Nanobody substitutions against a Rhodococcus carrier domain-containing protein

Target, the carrier domain-containing protein (possibly a single domain of it): MQRSQFDSVLAALAPESVVAPDRPFSQSSIDSLGVVNILVAIEDAFGVEFDEQSLTAGMALSPDVLFDTVSNLAAA

Starting binder, a 113-residue nanobody: DVQLVESGGGLVQPGGSLRLSCAASESIVSLKVIAWYRQGPGEQRELVAVILRSGRTMYADSVKGRFTISRDNAKNMVYLLMSNLRPEDTAVYYCNRLSNGPWGQGTQVTVSS

In silico complex, binder last:
Amino acid sequence: MQRSQFDSVLAALAPESVVAPDRPFSQSSIDSLGVVNILVAIEDAFGVEFDEQSLTAGMALSPDVLFDTVSNLAAA
Amino acid sequence: DVQLVESGGGLVQPGGSLRLSCAASESIVSLKVIAWYRQGPGEQRELVAVILRSGRTMYADSVKGRFTISRDNAKNMVYLLMSNLRPEDTAVYYCNRLSNGPWGQGTQVTVSS
């Protein structure tokens, strides 16, 4: 998975997070439902599936960590 | 593919209540996420509420404490109970399992005096 494709999906929903990729979503203006929206958009765009734990705990992730997670799921 | 059909919208006064329904064409037991979205006049579609397979729920801050999402697996139904409605809740409401579609026709909710 290419980082640029990931960033394009993220920028549509959380442009502030694209420019601070090491910052957890919890330290930005996005709320927990906004993070679920991002995760579901990534599922659709890249054909991956998050479990409920990931959906509910997504606020602790940063864009960098999320990119690595999605890349590993897509490679499987 | 599961089809989801929205109903229950209407005209309501501020402070009023409505219950929206989302009927699924197949069993919803295996659906990980079911959500309600809304799109107001001239606005982008926004996520309002989510219910997970476990029954866990999440809400946008703008509706928290006023809206309740629930699911009835036996009836293949998801509901959105809207209370203390405000004019800014006026929108077409959609239920969906994915953020980007395909989208149904939705159900119009109009909150006006």
């Amino acid at each position: 998975m290419q980082r640029s494709q990931f960033d394009s999906v993220l920028a549509a929903l959380a442009p502030e997070s694209v420019v601070a990729p090491d910052r957890p979503f919890s330290q930005s203006s996005i709320d927990s439902l906004g993070v679920v929206n991002i995760l579901v958009a990534i599922e659709d765009a890249f054909g991956v599936e998050f479990d409920e734990q990931s959906l509910t705990a997504g606020m602790a992730l940063s864009p960098d960590v999320l990119f690595d997670t999605v890349s590993n799921l897509a490679a499987a | 593919d599961v089809q989801l059909v929205e109903s229950g919208g209407g005209l309501v006064q501020p402070g009023g209540s409505l219950r929206l329904s989302c009927a699924a064409s197949e069993s919803i037991v295996s659906l990980k996420v079911i959500a309600w979205y809304r799109q107001g006049p001239g606005e982008q579609r926004e996520l309002v509420a989510v219910i997970l397979r476990s029954g866990r729920t999440m809400y946008a801050d703008s509706v928290k404490g006023r809206f309740t999402i629930s699911r009835d697996n036996a009836k293949n139904m998801v509901y959105l109970l809207m209370s203390n409605l405000r004019p800014e809740d006026t929108a077409v409401y959609y239920c969906n399992r994915l953020s980007n579609g395909p989208w149904g026709q939705g159900t119009q909710v109009t909150v006006s005096s």

The site was mostly helical, with hydrophobic target residues Leu33, Val36, Val40 and Leu55 alongside acidic Glu43, Asp44, Glu49 and Glu52. Numbering ran sequentially along each chain, with no antibody scheme, and all substitutions were in the binder. The structures were predicted and the outcomes came from scoring their interfaces, so neither was measured.

The first mutant was K32R+S54K+Y59G+L98F. Binder Lys32, in CDR1, had formed salt bridges with target Glu43 and Glu49, and Ser54, in CDR2, had hydrogen-bonded to target Glu52. Binder Tyr59 (CDR2) and Leu98 (CDR3) had only grazed the surface. The mutant ranked worse than the start. It had no reliable pose, so contacts could not explain the drop.

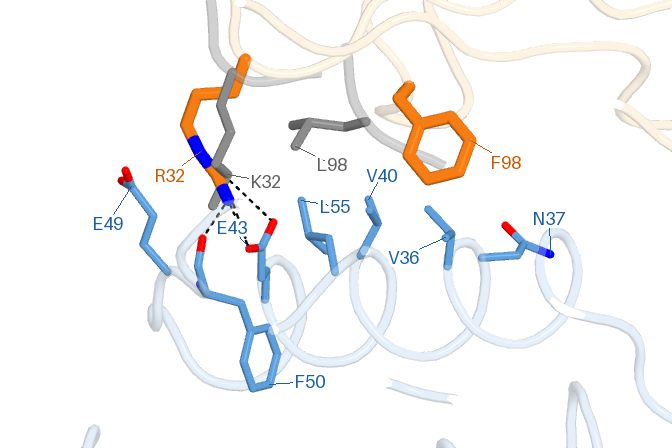
K32R and L98F near target Val40, Glu43 and Glu49, with old side chains in gray, new ones in orange and target residues in blue. These views use one predicted model apiece and draw its polar contacts as dashes; the text counts only contacts that most of the models share.

L52N+S99D replaced a CDR2 leucine resting against target Glu52 and a CDR3 serine skimming target Asn37, Val40 and Ala41. It ranked far worse than the start and could not be placed with confidence. Losing a nonpolar contact, or adding negative charge near an acidic surface, may have been responsible.

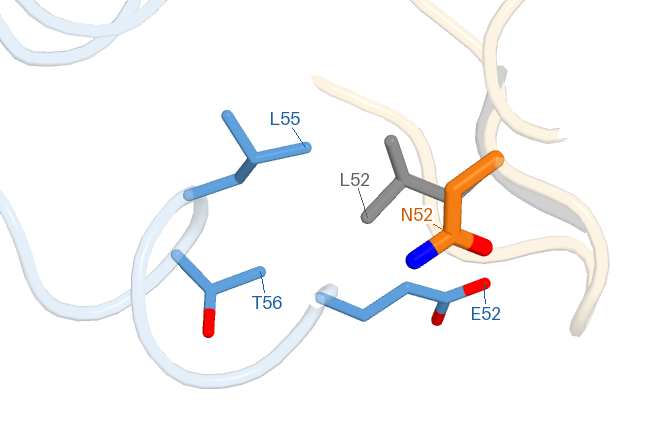
L52N laid onto the earlier pose, beside target Glu52, Leu55 and Thr56.

R53H+S54T+Y59M altered CDR2, where binder Arg53 and Ser54 had made backbone hydrogen bonds to target Glu52, and Tyr59 had brushed target Leu33. By the score it was inferior to the start. No dependable pose emerged, leaving a disturbed hold on target Glu52 as only a guess.

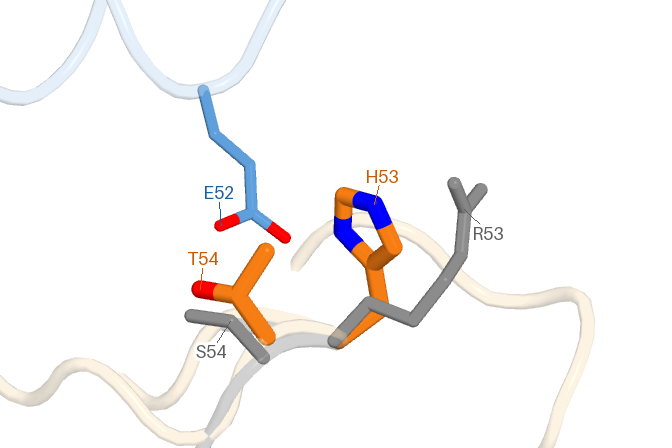
S54T and R53H overlaid on the earlier pose, next to target Glu52.

K32L+S54H+S99W exchanged the binder's salt-bridging lysine, the serine bonded to target Glu52 and the lightly engaged CDR3 serine. The result was far worse than the start, with an uncertain pose. Leucine cannot pair with carboxylates, so losing the bridges to target Glu43 and Glu49 was one plausible cost.

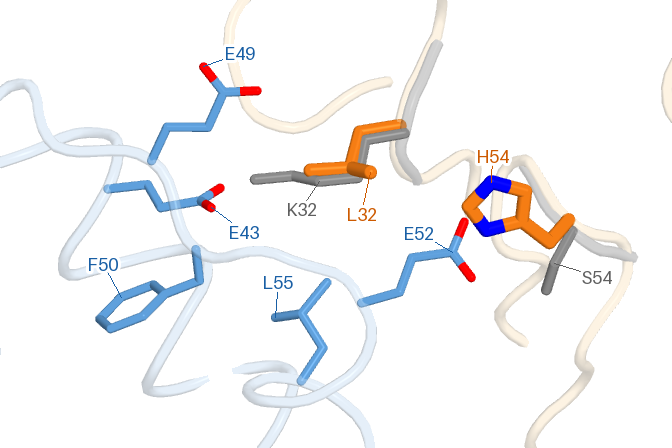
K32L and S54H laid onto the earlier pose, with target Glu43, Glu49 and Glu52.

K32R+V33H+M58F changed the same lysine, a neighboring valine that had just reached target Leu55, and a CDR2 methionine lying against target Ser32 and Val36. This mutant ranked better and became the best design so far. Binder Arg32 kept both salt bridges, His33 settled against target Leu55, and Phe58 covered target Ser32, Leu33, Val36 and Thr56. Binder Arg53 gained a bridge to target Glu49, although CDR2 lost packing and backbone hydrogen bonds at target Glu52. Broader coverage by the two rings probably helped, but their effects were not separated from the arginine's.

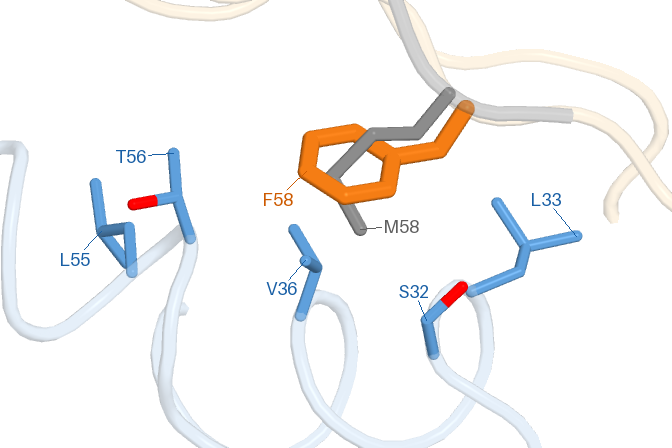
M58F among target Ser32, Leu33, Val36, Leu55 and Thr56.

On that background came H33S+L52M+R56N+S99F. Binder His33 had leaned on target Leu55 and Arg56, in CDR2, on target Thr56, while binder Leu52 and Ser99 had made only glancing contact. It ranked worse. The new methionine met target Glu52 and Leu55, and the phenylalanine met target Glu43 and Asp44. However, binder positions 33 and 56 largely disengaged and Phe58 lost target Leu33, which apparently outweighed the gains.

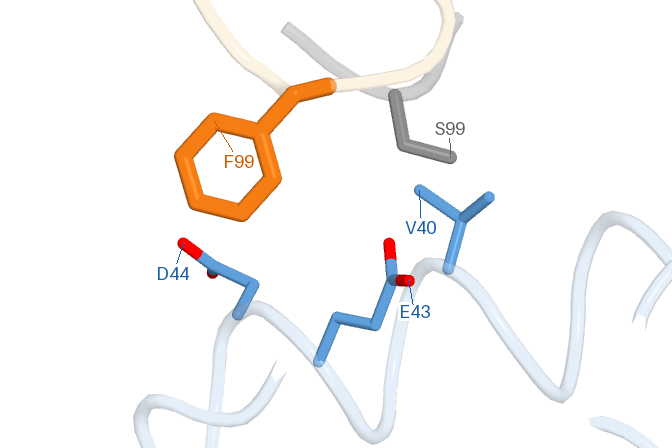
S99F near target Val40, Glu43 and Asp44, with the old binder laid onto the new pose.

R56Y+Y59L replaced the arginine against target Thr56 and the tyrosine at the edge of target Leu33. The pair was superior by the score and was carried forward. Binder Tyr56 still rested on target Thr56, and Leu59 still only brushed target Leu33. A ring might offer a firmer surface than a flexible arginine, but the contacts did not explain the gain.

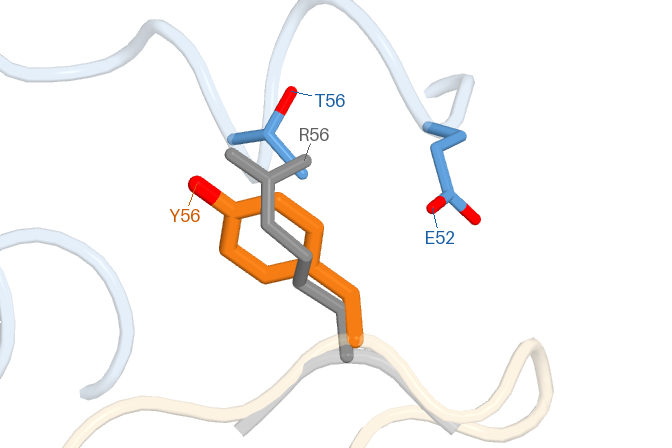
R56Y beside target Glu52 and Thr56.

Next was R32K+L52I+S54R+L98G. In the best design so far, binder Arg32 bridged target Glu43 and Glu49, Leu52 touched target Leu55, Ser54 bonded to target Glu52, and Leu98 lay across target Val36, Asn37 and Val40. The mutant ranked far worse. The lysine contacted target Glu43 and Asp44 without salt bridges, binder positions 52 and 54 loosened, and the glycine made no lasting contact. A new hydrogen bond from binder Tyr37 to target Asn37 seemed too little to offset losses in both charge pairing and packing.

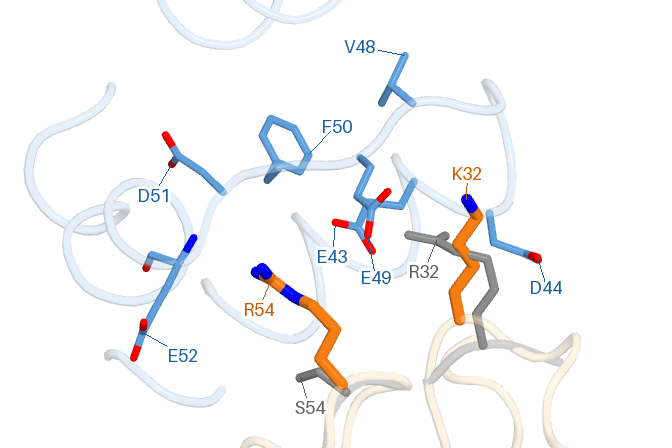
R32K and S54R near target Glu43, Glu49 and Glu52, with the old binder laid onto the new pose.

L52V+Y56F shortened the leucine touching target Leu55 and removed the hydroxyl from the ring on target Thr56. It proved far inferior by the score. The valine contacted target Glu52 instead, while the ring kept its partner. Binder Arg32 gained contacts with target Phe50 and Leu55 but lost its bridge to target Glu49, and binder Leu98 left target Val36. Trimming CDR2 may have changed how the other loops sat.

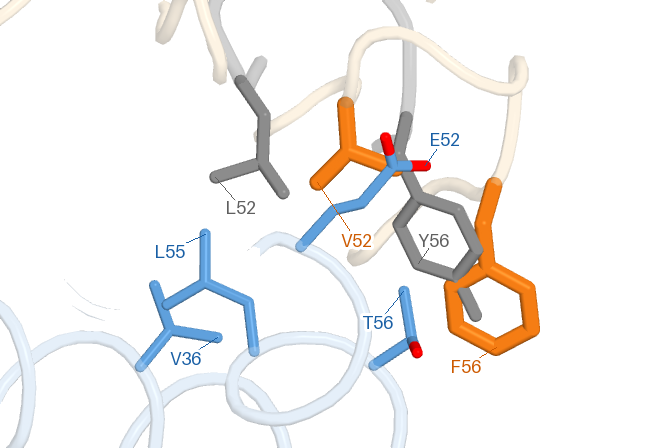
L52V and Y56F with target Val36, Glu52, Leu55 and Thr56.

R32K+Y56V+L59Y changed the arginine bridging target Glu43 and Glu49, the tyrosine on target Thr56 and the leucine near target Leu33. It ranked worse. Binder Val56 retained its contact and Tyr59 stayed peripheral, but Lys32 scarcely reached target Glu43. Lysine had made both bridges in the starting design, so arginine's longer reach may have mattered more once the surrounding residues had changed.

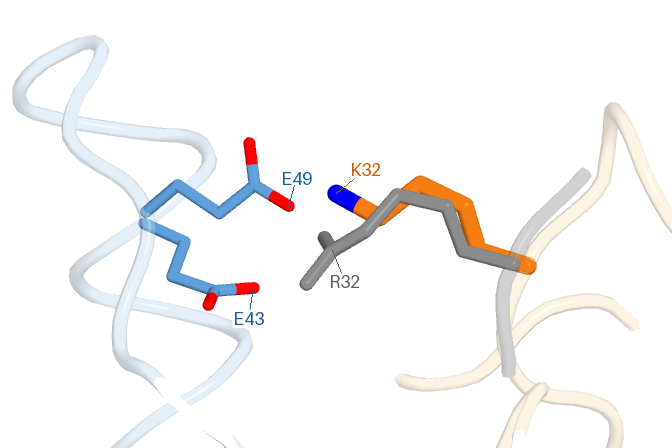
R32K beside target Glu43 and Glu49.

In L52F+T57A+L59A+N100G, the old binder Leu52 had pressed against target Leu55 and Leu59 had grazed target Leu33, while binder Thr57 (CDR2) and Asn100 (CDR3) had no consistent partner. The mutant ranked better, and all four substitutions entered the best design so far. Binder Phe52 spanned target Val36, Val40, Glu52 and Leu55. Binder Arg32 added a salt bridge to target Glu52 and a hydrogen bond to the backbone of target Phe50, though Phe58 let go of target Ser32 and Leu98 of target Val36. The ring likely filled the hydrophobic patch more fully, but the other substitutions could have helped through loop shape.

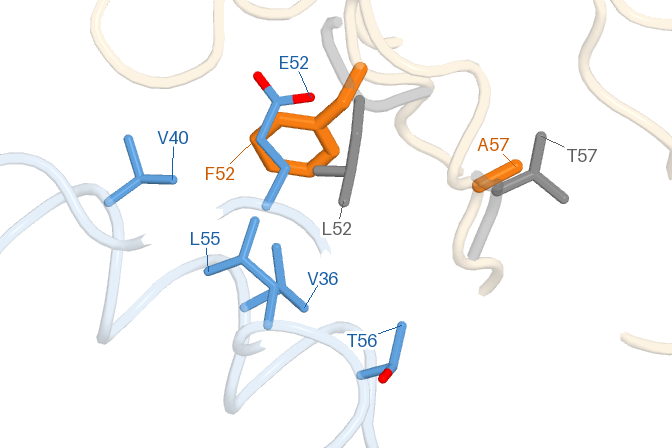
L52F and T57A with target Val36, Val40, Glu52 and Leu55.

S30G+A59Y involved a CDR1 serine with no stable contact and an alanine at the fringe of target Ser32 and Leu33. It was inferior by the score. Neither position changed its contacts, yet binder Arg32 and Phe52 both lost their hold on target Glu52. The effect appeared indirect, perhaps through loop positioning.

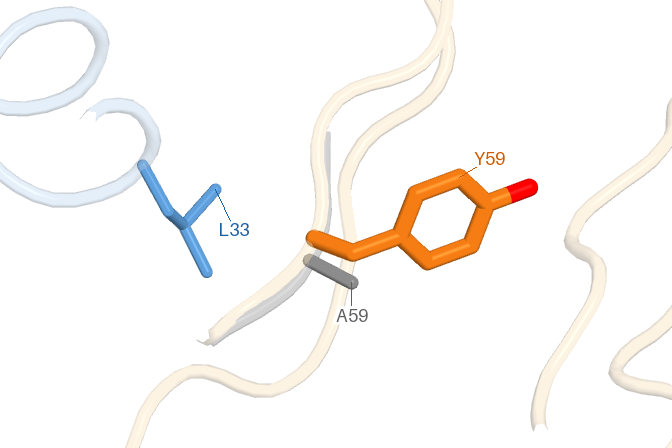
A59Y next to target Leu33.

F52Y+L98I added a hydroxyl to the ring spanning the hydrophobic patch and moved the branch point of the leucine on target Val40. The mutant ranked far worse and yielded no trustworthy pose. Burying a hydroxyl among nonpolar side chains could be costly, though isoleucine's shape might also have fitted poorly.

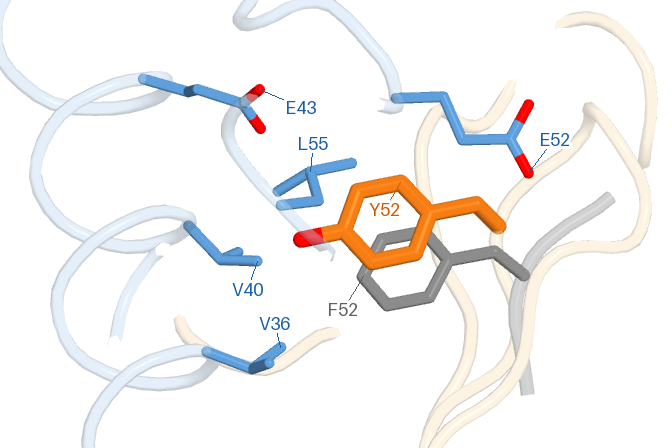
F52Y among target Val36, Val40, Glu43, Glu52 and Leu55.

Y56V+A59Y+L98F replaced a tyrosine that by then covered target Glu52, Gln53 and Thr56, along with the peripheral alanine and the leucine on target Val40. By the score it was far inferior. The valine contacted target Glu52 and Leu55, binder Tyr59 made a backbone hydrogen bond to target Ser32, and Phe98 reached target Val36, Asn37 and Val40. These contacts apparently could not repay the missing ring at 56, the lost bridge from binder Arg32 to target Glu52, and the separation of binder Leu47 from target Asn37.

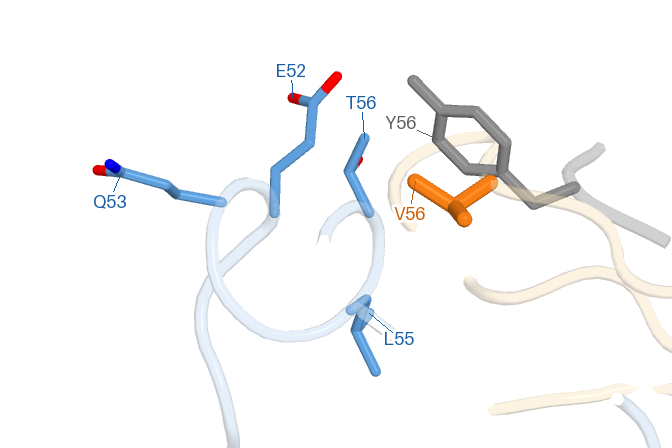
Y56V with target Glu52, Gln53, Leu55 and Thr56.

V50L+F52S+F58W+A59M reworked CDR2. Binder Val50 had sat on target Leu33, the two phenylalanines had together covered the hydrophobic patch, and the alanine had lain at its edge. The mutant ranked far worse, and its placement was unresolved. Removing one ring while enlarging nearby side chains probably spoiled the fit.

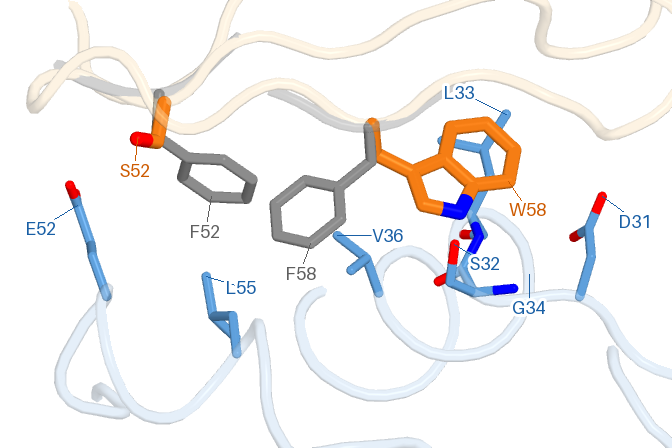
F58W and F52S laid onto the earlier pose, near target Leu33, Val36, Glu52 and Leu55.

S30G+L31I+Y56V changed two CDR1 residues without steady partners and the tyrosine on target Glu52, Gln53 and Thr56. It came out far worse than the best design so far. The CDR1 pair stayed disengaged and the valine kept only target Glu52. Once more, binder Arg32 lost target Glu52 and Leu47 lost target Asn37. The recurrence suggested that valine was too small at 56, although it was never tested alone.

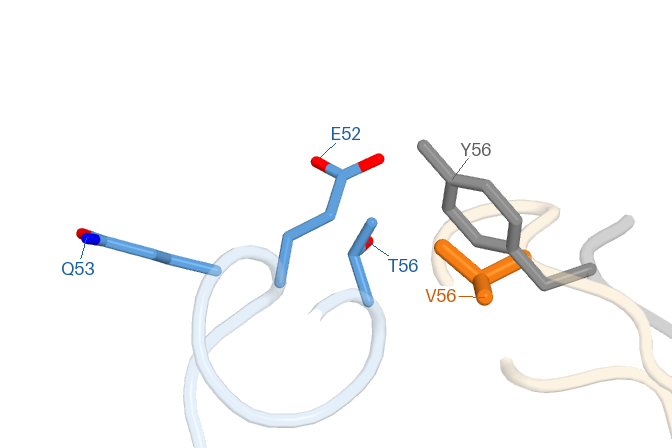
Y56V beside target Glu52, Gln53 and Thr56.

A59Y+L98F put rings in place of the alanine near target Ser32 and Leu33 and the leucine on target Val40. It ranked worse, and the pose shifted. Binder Tyr59 had no regular partner, and Phe98 only grazed target Asp44. Binder Arg32 moved toward target Gly47, giving up its bridges to target Glu43 and Glu49 and its bond to target Phe50. The added bulk may have displaced the binder.

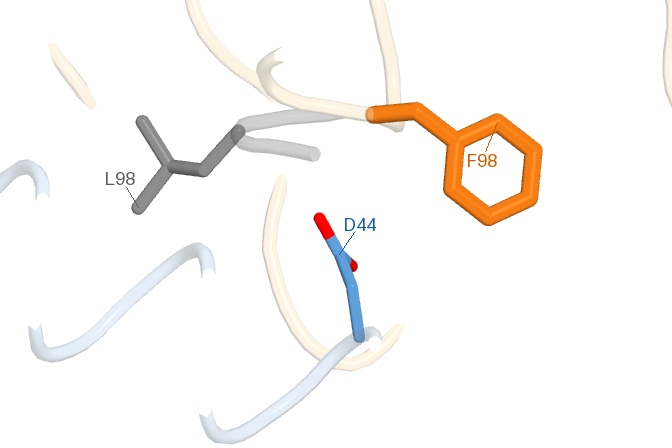
L98F near target Asp44, with the old binder laid onto the new pose.

R32K+F52Y+S99N altered the arginine bridging target Glu43, Glu49 and Glu52, the ring on the hydrophobic patch, and a serine just touching target Asp44. The mutant was far inferior by the score. Like the earlier one containing F52Y, it lacked a credible pose, which strengthened suspicion of the hydroxyl without clearing the other substitutions.

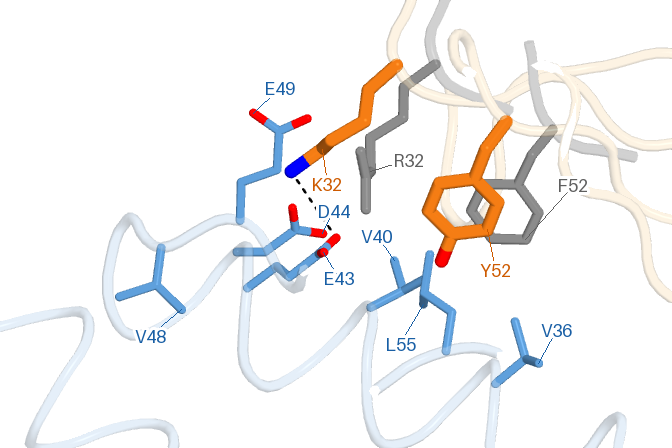
R32K and F52Y with target Val36, Val40, Glu43, Glu49 and Leu55.

The best design overall was K32R+V33H+L52F+R56Y+T57A+M58F+Y59A+N100G. It ranked far better than the start, with a moderately confident predicted interface.

Final sequence: DVQLVESGGGLVQPGGSLRLSCAASESIVSLRHIAWYRQGPGEQRELVAVIFRSGYAFAADSVKGRFTISRDNAKNMVYLLMSNLRPEDTAVYYCNRLSGGPWGQGTQVTVSS

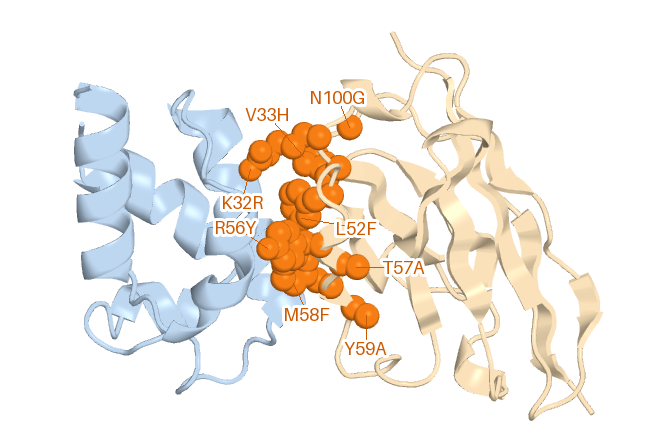
The whole final complex, with the target in pale blue, the binder in pale orange and side chains that differ from the start as orange spheres.

The predictions favored a binder that paired with the target's acids while covering its hydrophobic patch, although no substitution was tested alone. Binder position 32 did best with a long, positive arginine reaching target Glu43, Glu49 and Glu52. In CDR2, phenylalanines at 52 and 58 covered target Leu33, Val36, Val40 and Leu55, tyrosine at 56 lay along target Glu52, Gln53 and Thr56, and a small serine at 54 hydrogen-bonded to target Glu52. Binder His33 and Leu98 added packing against target Val40, as did framework Leu47 and CDR2 Val50 against target Leu33.

The predictions disfavored mutants that removed the charge at binder position 32 or returned it to lysine, put a smaller or more polar residue at 52, replaced Tyr56 with valine or phenylalanine, or changed Ser54, Leu98 or Ser99. Restoring bulk at peripheral position 59 brought no evident benefit. New contacts elsewhere did not appear to compensate when the salt bridges from binder position 32 were lost.